The target was 6,7-dimethyl-8-ribityllumazine synthase from Caulochytrium protostelioides.

Target sequence: MTYIPGAIAEAKSSVLDRIPKDTPIHIVRTRWNPEIVNALVSGCRAQLEKRGMTHVVETTVSGCFELPYAAKIAIEKKAAAVVAIGVLIKGSTPHFDYIADATTHGLMKVQLTAGAPVIFGVLTCNTKDQAEARAGIAPDSHNHGTDWADAALEQIALRY

Starting minibinder sequence: RKIENLEAELKEEEDGIKVYFSYDADGDRYYGSLKYKGNLDEAYKIAKKIIPDITLEELKKLL

The predicted pose of the binder on its target:
Amino acid sequence: MTYIPGAIAEAKSSVLDRIPKDTPIHIVRTRWNPEIVNALVSGCRAQLEKRGMTHVVETTVSGCFELPYAAKIAIEKKAAAVVAIGVLIKGSTPHFDYIADATTHGLMKVQLTAGAPVIFGVLTCNTKDQAEARAGIAPDSHNHGTDWADAALEQIALRY
Amino acid sequence: RKIENLEAELKEEEDGIKVYFSYDADGDRYYGSLKYKGNLDEAYKIAKKIIPDITLEELKKLL
């Protein structure tokens, strides 16, 4: 299989051009793990700007368990999409598994019941180094926040 | 109703000035941008969609 990078990028850009540039996009992010979460949020916000979006709102909550309610509130405030960003590192909290499960299902439920896309930007990692790599902090690593921005725009585009 | 920590960064482009702004309100951080092509009234209409409580004087100070 041969990749043609320019053709793929052009097709994706063509779809995204249908989105009004002043469409409000909300980022709801956790306060915990600020170095990693700040990097993910910065990557997400930078990618939205690169795509020409002119209206972004950032809401801070304590931890991942608080992300579903904040996403619901953002949608009630007319967010066209929400990117929910947080980091869970196994061993940093004694209840990692049930917080990850509750957060995942809570965000899906909000998306389907509140009527707007909710992008799952929650890292669940075994180590801090793994989370840093996914946040683009490590050398030559990719910031996954950029992917979440594009995912939000792709979901919004389904309406057009 | 209070806009706090309003910041702006200006970047020249081929057909105008791109204005990136951010501010705090009601516990949230807001980010927005507009392109200024020399028509203050047009820029103000766009700015009010993103920053409803912005005054014309505040916009002038950013430009």

All structures and outcomes described here are a model's predictions, and none was checked by measurement.

The first variant changed binder Tyr30, which rested against target Val57 from the binder's third strand, to Lys. Predicted binding was greatly reduced, and the model could not place the binder reliably. A charged, flexible side chain probably covered the nonpolar valine poorly compared with an aromatic ring.

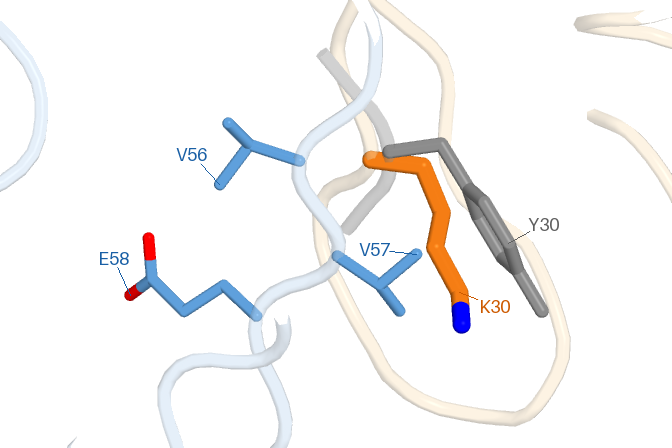
Tyr30 to Lys, overlaid on the earlier pose near target Val56, Val57 and Glu58, with the old side chain gray, the new one orange and target residues blue. Here and below, any dashes link polar atoms that lie close in one sampled model; only those that persist from model to model count as bonds in the text.

Next, binder Tyr31 was mutated to Lys. The tyrosine lay against target Arg45 and Glu58 and formed a backbone hydrogen bond with Val56. The modelled interaction became much weaker, leaving no dependable pose. Lysine could in principle pair with Glu58, but it likely lacked the broad, flat surface needed beside Arg45.

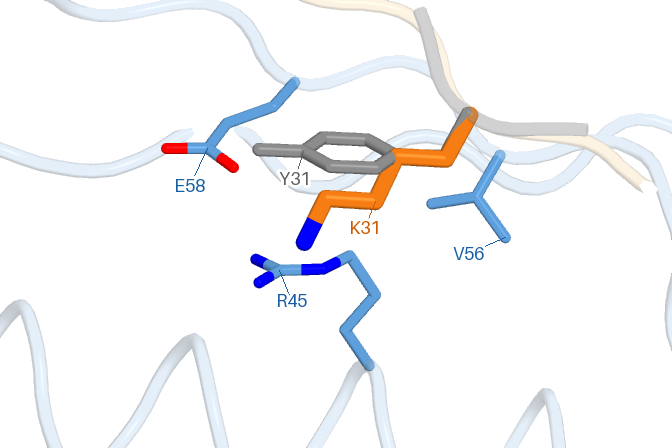
Tyr31 to Lys, overlaid on the earlier pose near target Arg45, Val56 and Glu58.

Binder Tyr20, on the second strand, both contacted and hydrogen-bonded to target Glu49. Changing it to Phe left predicted binding essentially unchanged. The ring kept its contact without the hydrogen bond, suggesting that the hydroxyl added little. The starting design remained the running best.

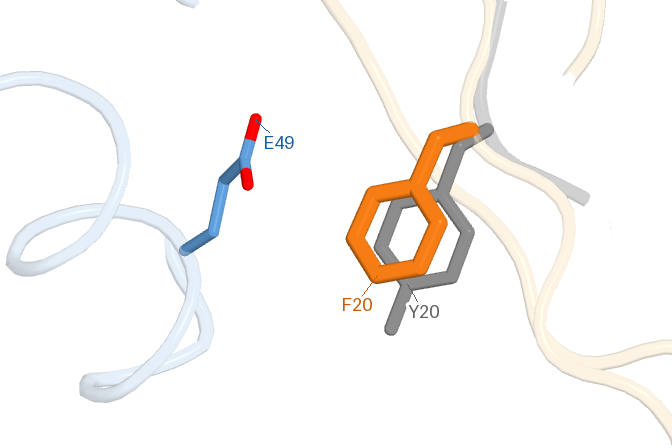
Tyr20 to Phe beside target Glu49.

Tyr20 to Arg was then combined with Asp28 to Gly. Binder Tyr20 contacted target Glu49, while Asp28, on the third strand, touched Val57 and Thr59 and hydrogen-bonded to the latter. The modelled interface deteriorated sharply, and no trustworthy arrangement emerged. Losing the ring or loosening the strand with glycine could each have been responsible.

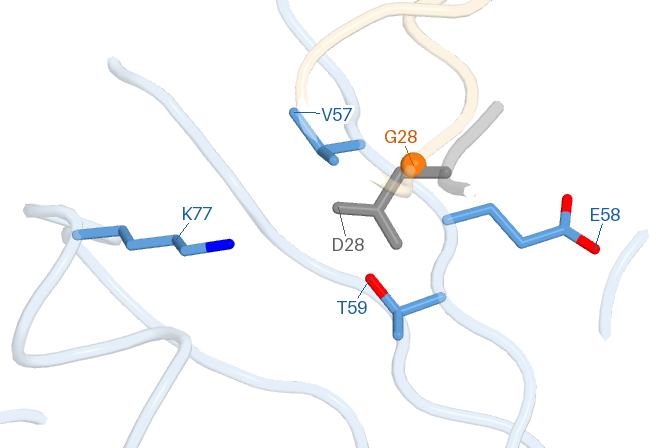
Asp28 to Gly near target Val57, Glu58, Thr59 and Lys77.

Another variant paired Lys18 to Arg with Ile50 to Leu. Binder Lys18, on the second strand, had no persistent target contact, and Ile50, in the first helix, leaned on target His55. Predicted binding improved, and both mutations entered the running best. Arg18 only grazed target Thr54 and Leu50 lost the His55 contact, so the contacts did not readily explain the gain.

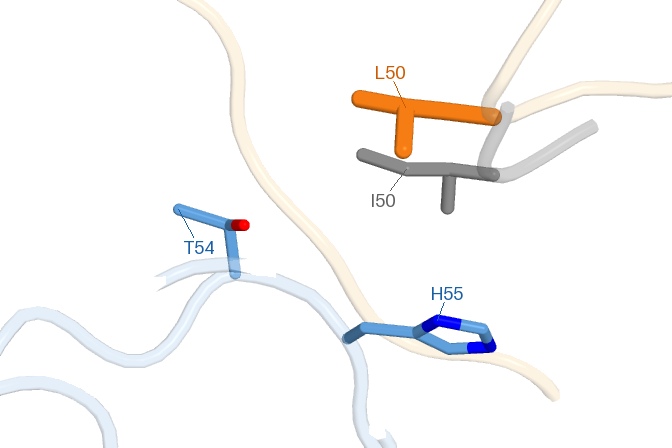
Ile50 to Leu near target Thr54 and His55.

Leu34 to Phe and Lys35 to Pro altered third-strand binder residues that made no lasting contact with the target. The modelled interaction grew stronger, making this variant the running best. Neither new residue engaged the target, but binder Tyr31 gained a hydrogen bond to target Glu58. The pair may have acted indirectly, by adjusting how the strand sat.

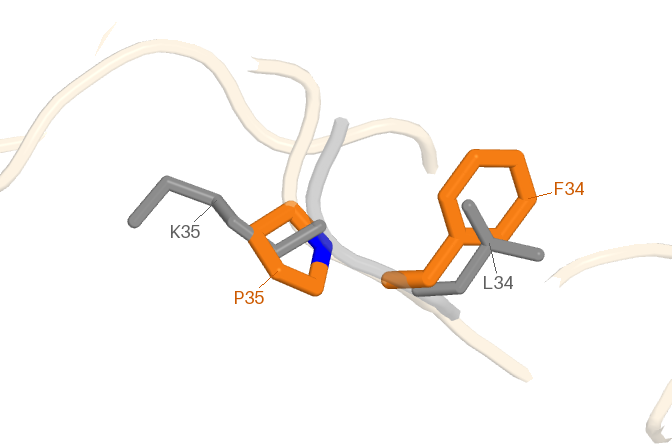
Leu34 to Phe and Lys35 to Pro, with no target residue close enough to be drawn.

Binder Lys11 and Arg29 were both changed to Met. Lys11, on the first strand, brushed target Glu49, and Arg29 shared a backbone hydrogen bond with target Glu58. Predicted binding fell steeply, and the binder's position became uncertain. Each mutation removed a positive charge near a glutamate, a plausible cost that could not be assigned to either alone.

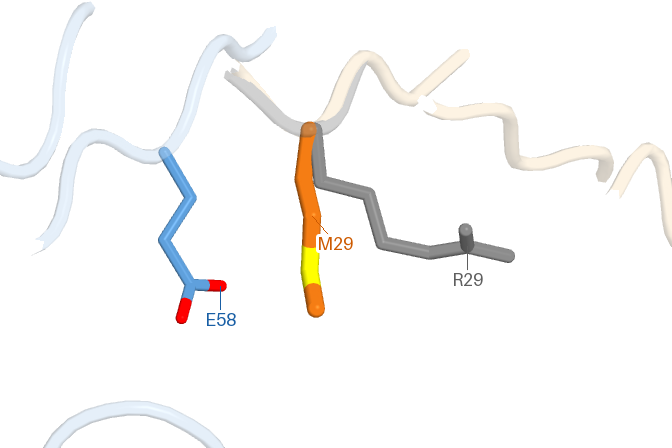
Arg29 to Met, overlaid on the earlier pose beside target Glu58.

Binder Lys11, with its faint contact to target Glu49, was next mutated to Arg. The modelled interface improved, and the mutation was carried forward. Arg11 formed a salt bridge with Glu49, probably because its longer side chain and broad guanidinium group reached the carboxylate more readily.

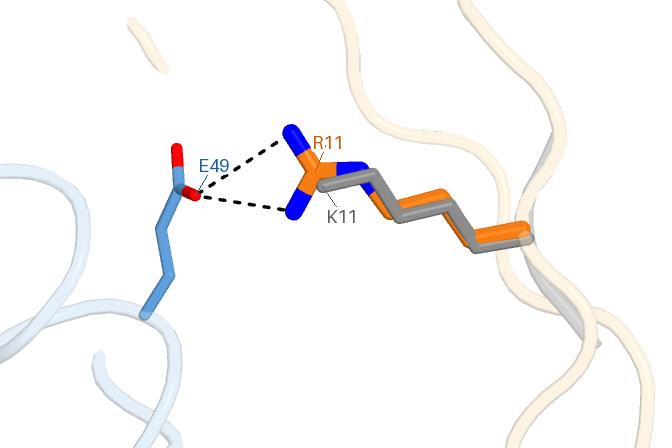
Lys11 to Arg beside target Glu49.

Tyr20 to Asn was tested with Asp28 to Asn. In the running best, binder Tyr20 lay against target Glu49, while Asp28 touched Val57, hydrogen-bonded to Thr59 and formed a salt bridge with Lys77. Together the mutations were expected to hurt considerably. Asn20 traded the ring's packing for a hydrogen bond to Glu49, and Asn28 kept the Val57 and Thr59 contacts but lost the salt bridge. Either loss might have contributed.

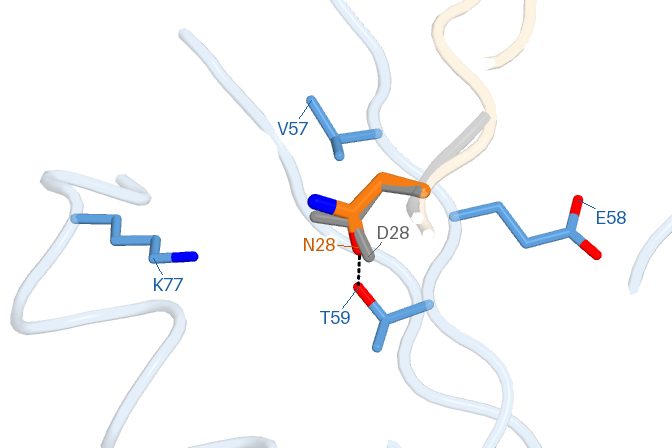
Asp28 to Asn near target Val57, Glu58, Thr59 and Lys77.

The following variant carried Tyr31 to His and Gly32 to Leu. Binder Tyr31 rested on target Arg45 and hydrogen-bonded to Glu58 and the Val56 backbone, while Gly32 scarcely reached Thr54. Predicted binding was reduced. His31 contacted Arg45 and Val56 and kept the backbone bond, but lost the bond to Glu58. Leu32 met target His55, and binder Ser33 gained a backbone hydrogen bond with Thr54. These additions apparently did not offset the smaller ring or the new bulk at position 32.

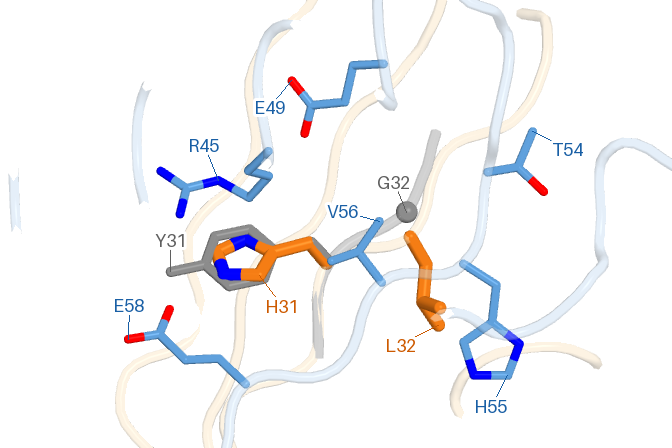
Tyr31 to His and Gly32 to Leu near target Arg45, Thr54, His55, Val56 and Glu58.

Tyr30 to Trp and Tyr31 to Phe replaced the binder rings that covered target Val57 and Arg45, respectively, the latter also bonding to Val56 and Glu58. The modelled interaction weakened drastically, with no credible pose. Tryptophan may have been too large, or phenylalanine may have suffered from lacking a hydroxyl for Glu58. Aromatic character alone appeared insufficient for this pair.

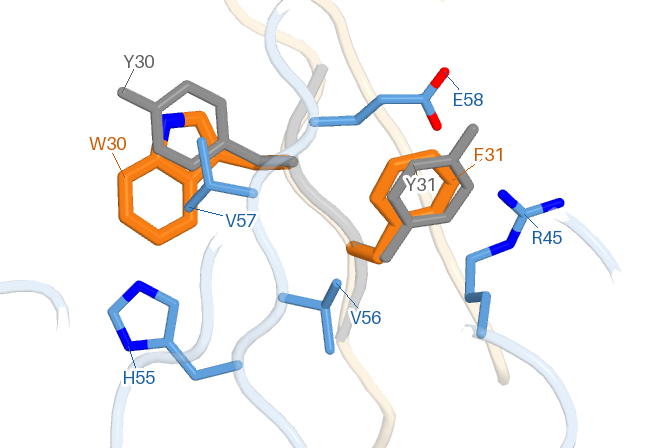
Tyr30 to Trp and Tyr31 to Phe, overlaid on the earlier pose near target Arg45, Val56, Val57 and Glu58.

Binder Arg29, whose backbone hydrogen-bonded to target Glu58, was changed to Tyr. The modelled interface deteriorated markedly, even though Tyr29 preserved that bond and added contacts with Arg45 and Glu58. As in the variant containing Met29, a positive charge near Glu58 was gone, so electrostatic attraction may have mattered more than extra packing.

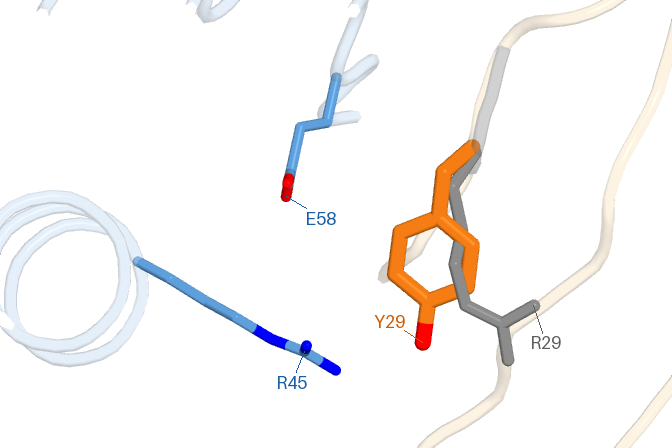
Arg29 to Tyr near target Arg45 and Glu58.

Leu10 to His was combined with Arg18 back to Lys. Binder Leu10, on the first strand, had no stable target contact, and Arg18 lightly touched target Thr54. This pair was expected to hurt. Neither new residue held a contact with the target. The result was consistent with a benefit from Arg18, but the polar histidine could also have unsettled the binder's sheet.

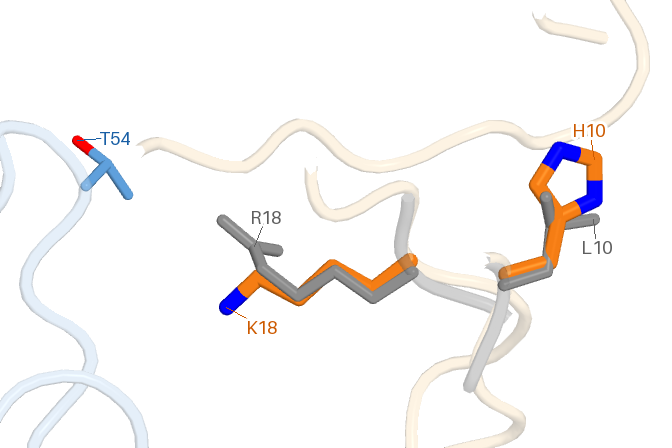
Leu10 to His and Arg18 to Lys, with target Thr54.

Binder Tyr31, with its contacts to target Arg45, Val56 and Glu58, was also mutated to Ile. Predicted binding dropped heavily, and the model found no convincing placement. Isoleucine generally suits strands, but like lysine it offered neither a ring nor a hydroxyl, which pointed to a need for the tyrosine side chain itself.

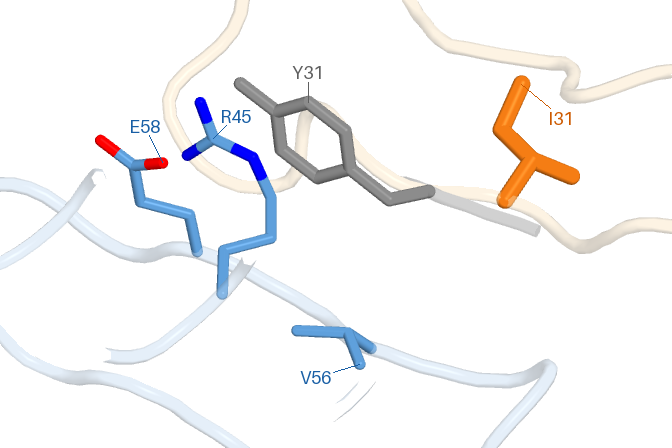
Tyr31 to Ile, overlaid on the earlier pose near target Arg45, Val56 and Glu58.

Asp28 to Ala removed the binder side chain that touched target Val57 and bonded to Thr59 and Lys77. The modelled interaction stayed about as strong, and the running best was retained. Ala28 only skimmed Val57, Glu58 and Thr59, so the aspartate's polar bonds seemed dispensable. This cast more suspicion on the loss of the position 20 ring in the earlier paired variants, although Gly28 and Asn28 were never tested alone.

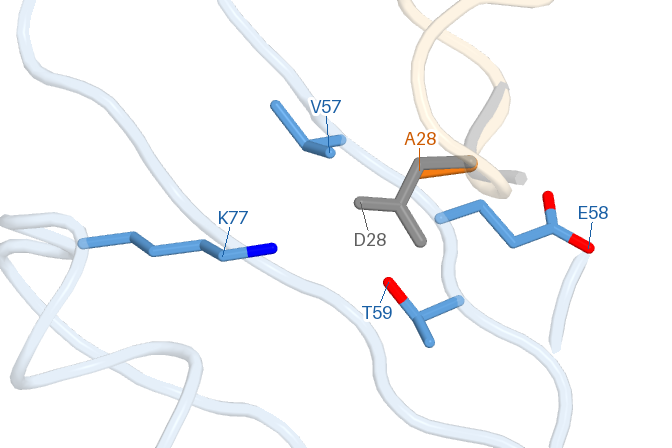
Asp28 to Ala near target Val57, Glu58, Thr59 and Lys77.

Asp28 to Pro was paired with Ser33 to Phe. Binder Asp28 engaged target Val57, Thr59 and Lys77, whereas Ser33 made only marginal contact with Thr54. The modelled interface deteriorated severely, and the pose became unreliable. Since alanine was tolerated at position 28, the likelier causes were backbone distortion by proline or crowding by phenylalanine.

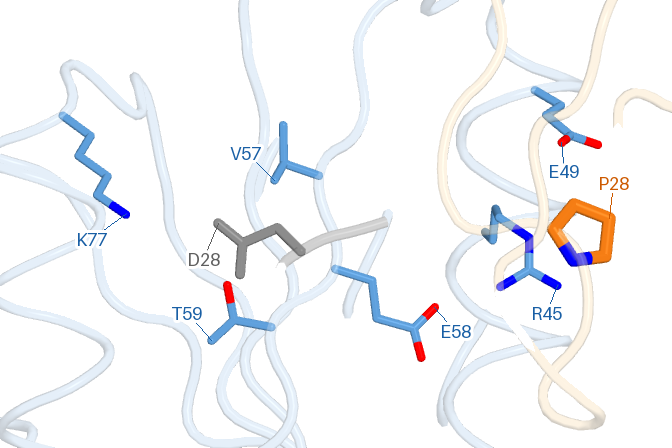
Asp28 to Pro near target Val57, Glu58, Thr59 and Lys77.

Ala25 to Lys, on the binder's second strand, and Leu59 to Val, in its second helix, changed residues with no consistent target contact. Predicted binding was reduced. The new residues made no such contact either, so any explanation was indirect, perhaps a less stable binder fold.

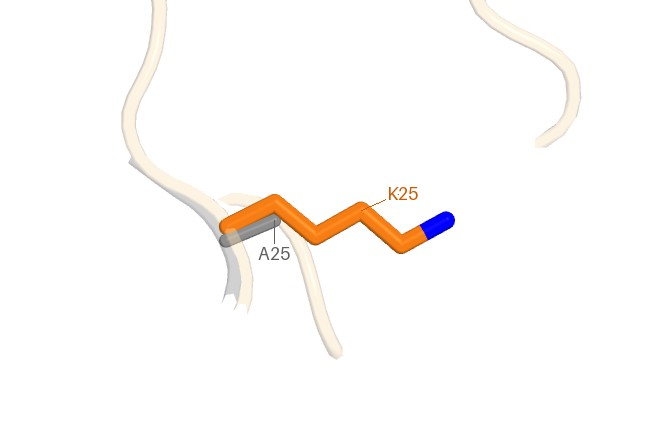
Ala25 to Lys, with no target residue close enough to be drawn.

The best design overall was the variant that added Lys11 to Arg to the earlier Lys18 to Arg, Ile50 to Leu, Leu34 to Phe and Lys35 to Pro. Its predicted binding was greatly improved over the start, and its interface was modelled with confidence.

Final sequence: RKIENLEAELREEEDGIRVYFSYDADGDRYYGSFPYKGNLDEAYKIAKKLIPDITLEELKKLL

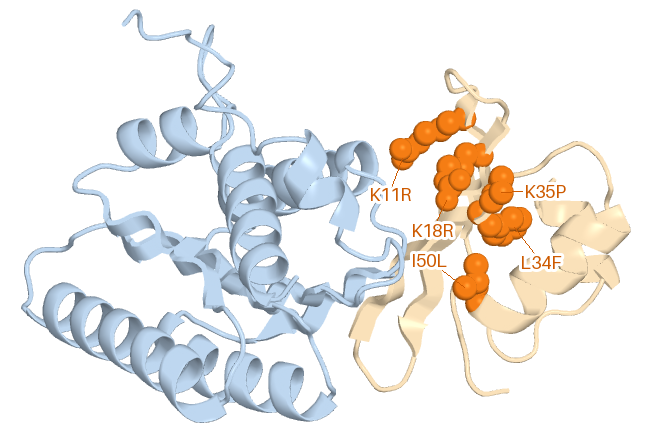
The final complex, with the target pale blue, the binder pale orange and side chains that differ from the start as orange spheres.

For this target, the predictions favored a binder strand paired with the target strand, through backbone hydrogen bonds from binder positions 29 and 31 to target Glu58 and Val56. Along that strand they favored Arg29 near target Glu58, Tyr30 over Val57, and Tyr31 lying on Arg45 while hydrogen-bonding to Glu58. Target Glu49 was best served by a salt bridge from binder Arg11 and a ring at position 20, either Tyr or Phe. Position 28 accepted Asp or Ala. Arg18, Phe34, Pro35 and Leu50 were favored in the pairs that introduced them, despite little direct contact.

The predictions argued against replacing Tyr30, Tyr31 or Arg29. Less certainly, because the mutations came in pairs, they disfavored losing the ring at position 20, placing Gly or Pro at 28, and adding bulk at 32 or 33. Extra contacts alone did not ensure stronger predicted binding.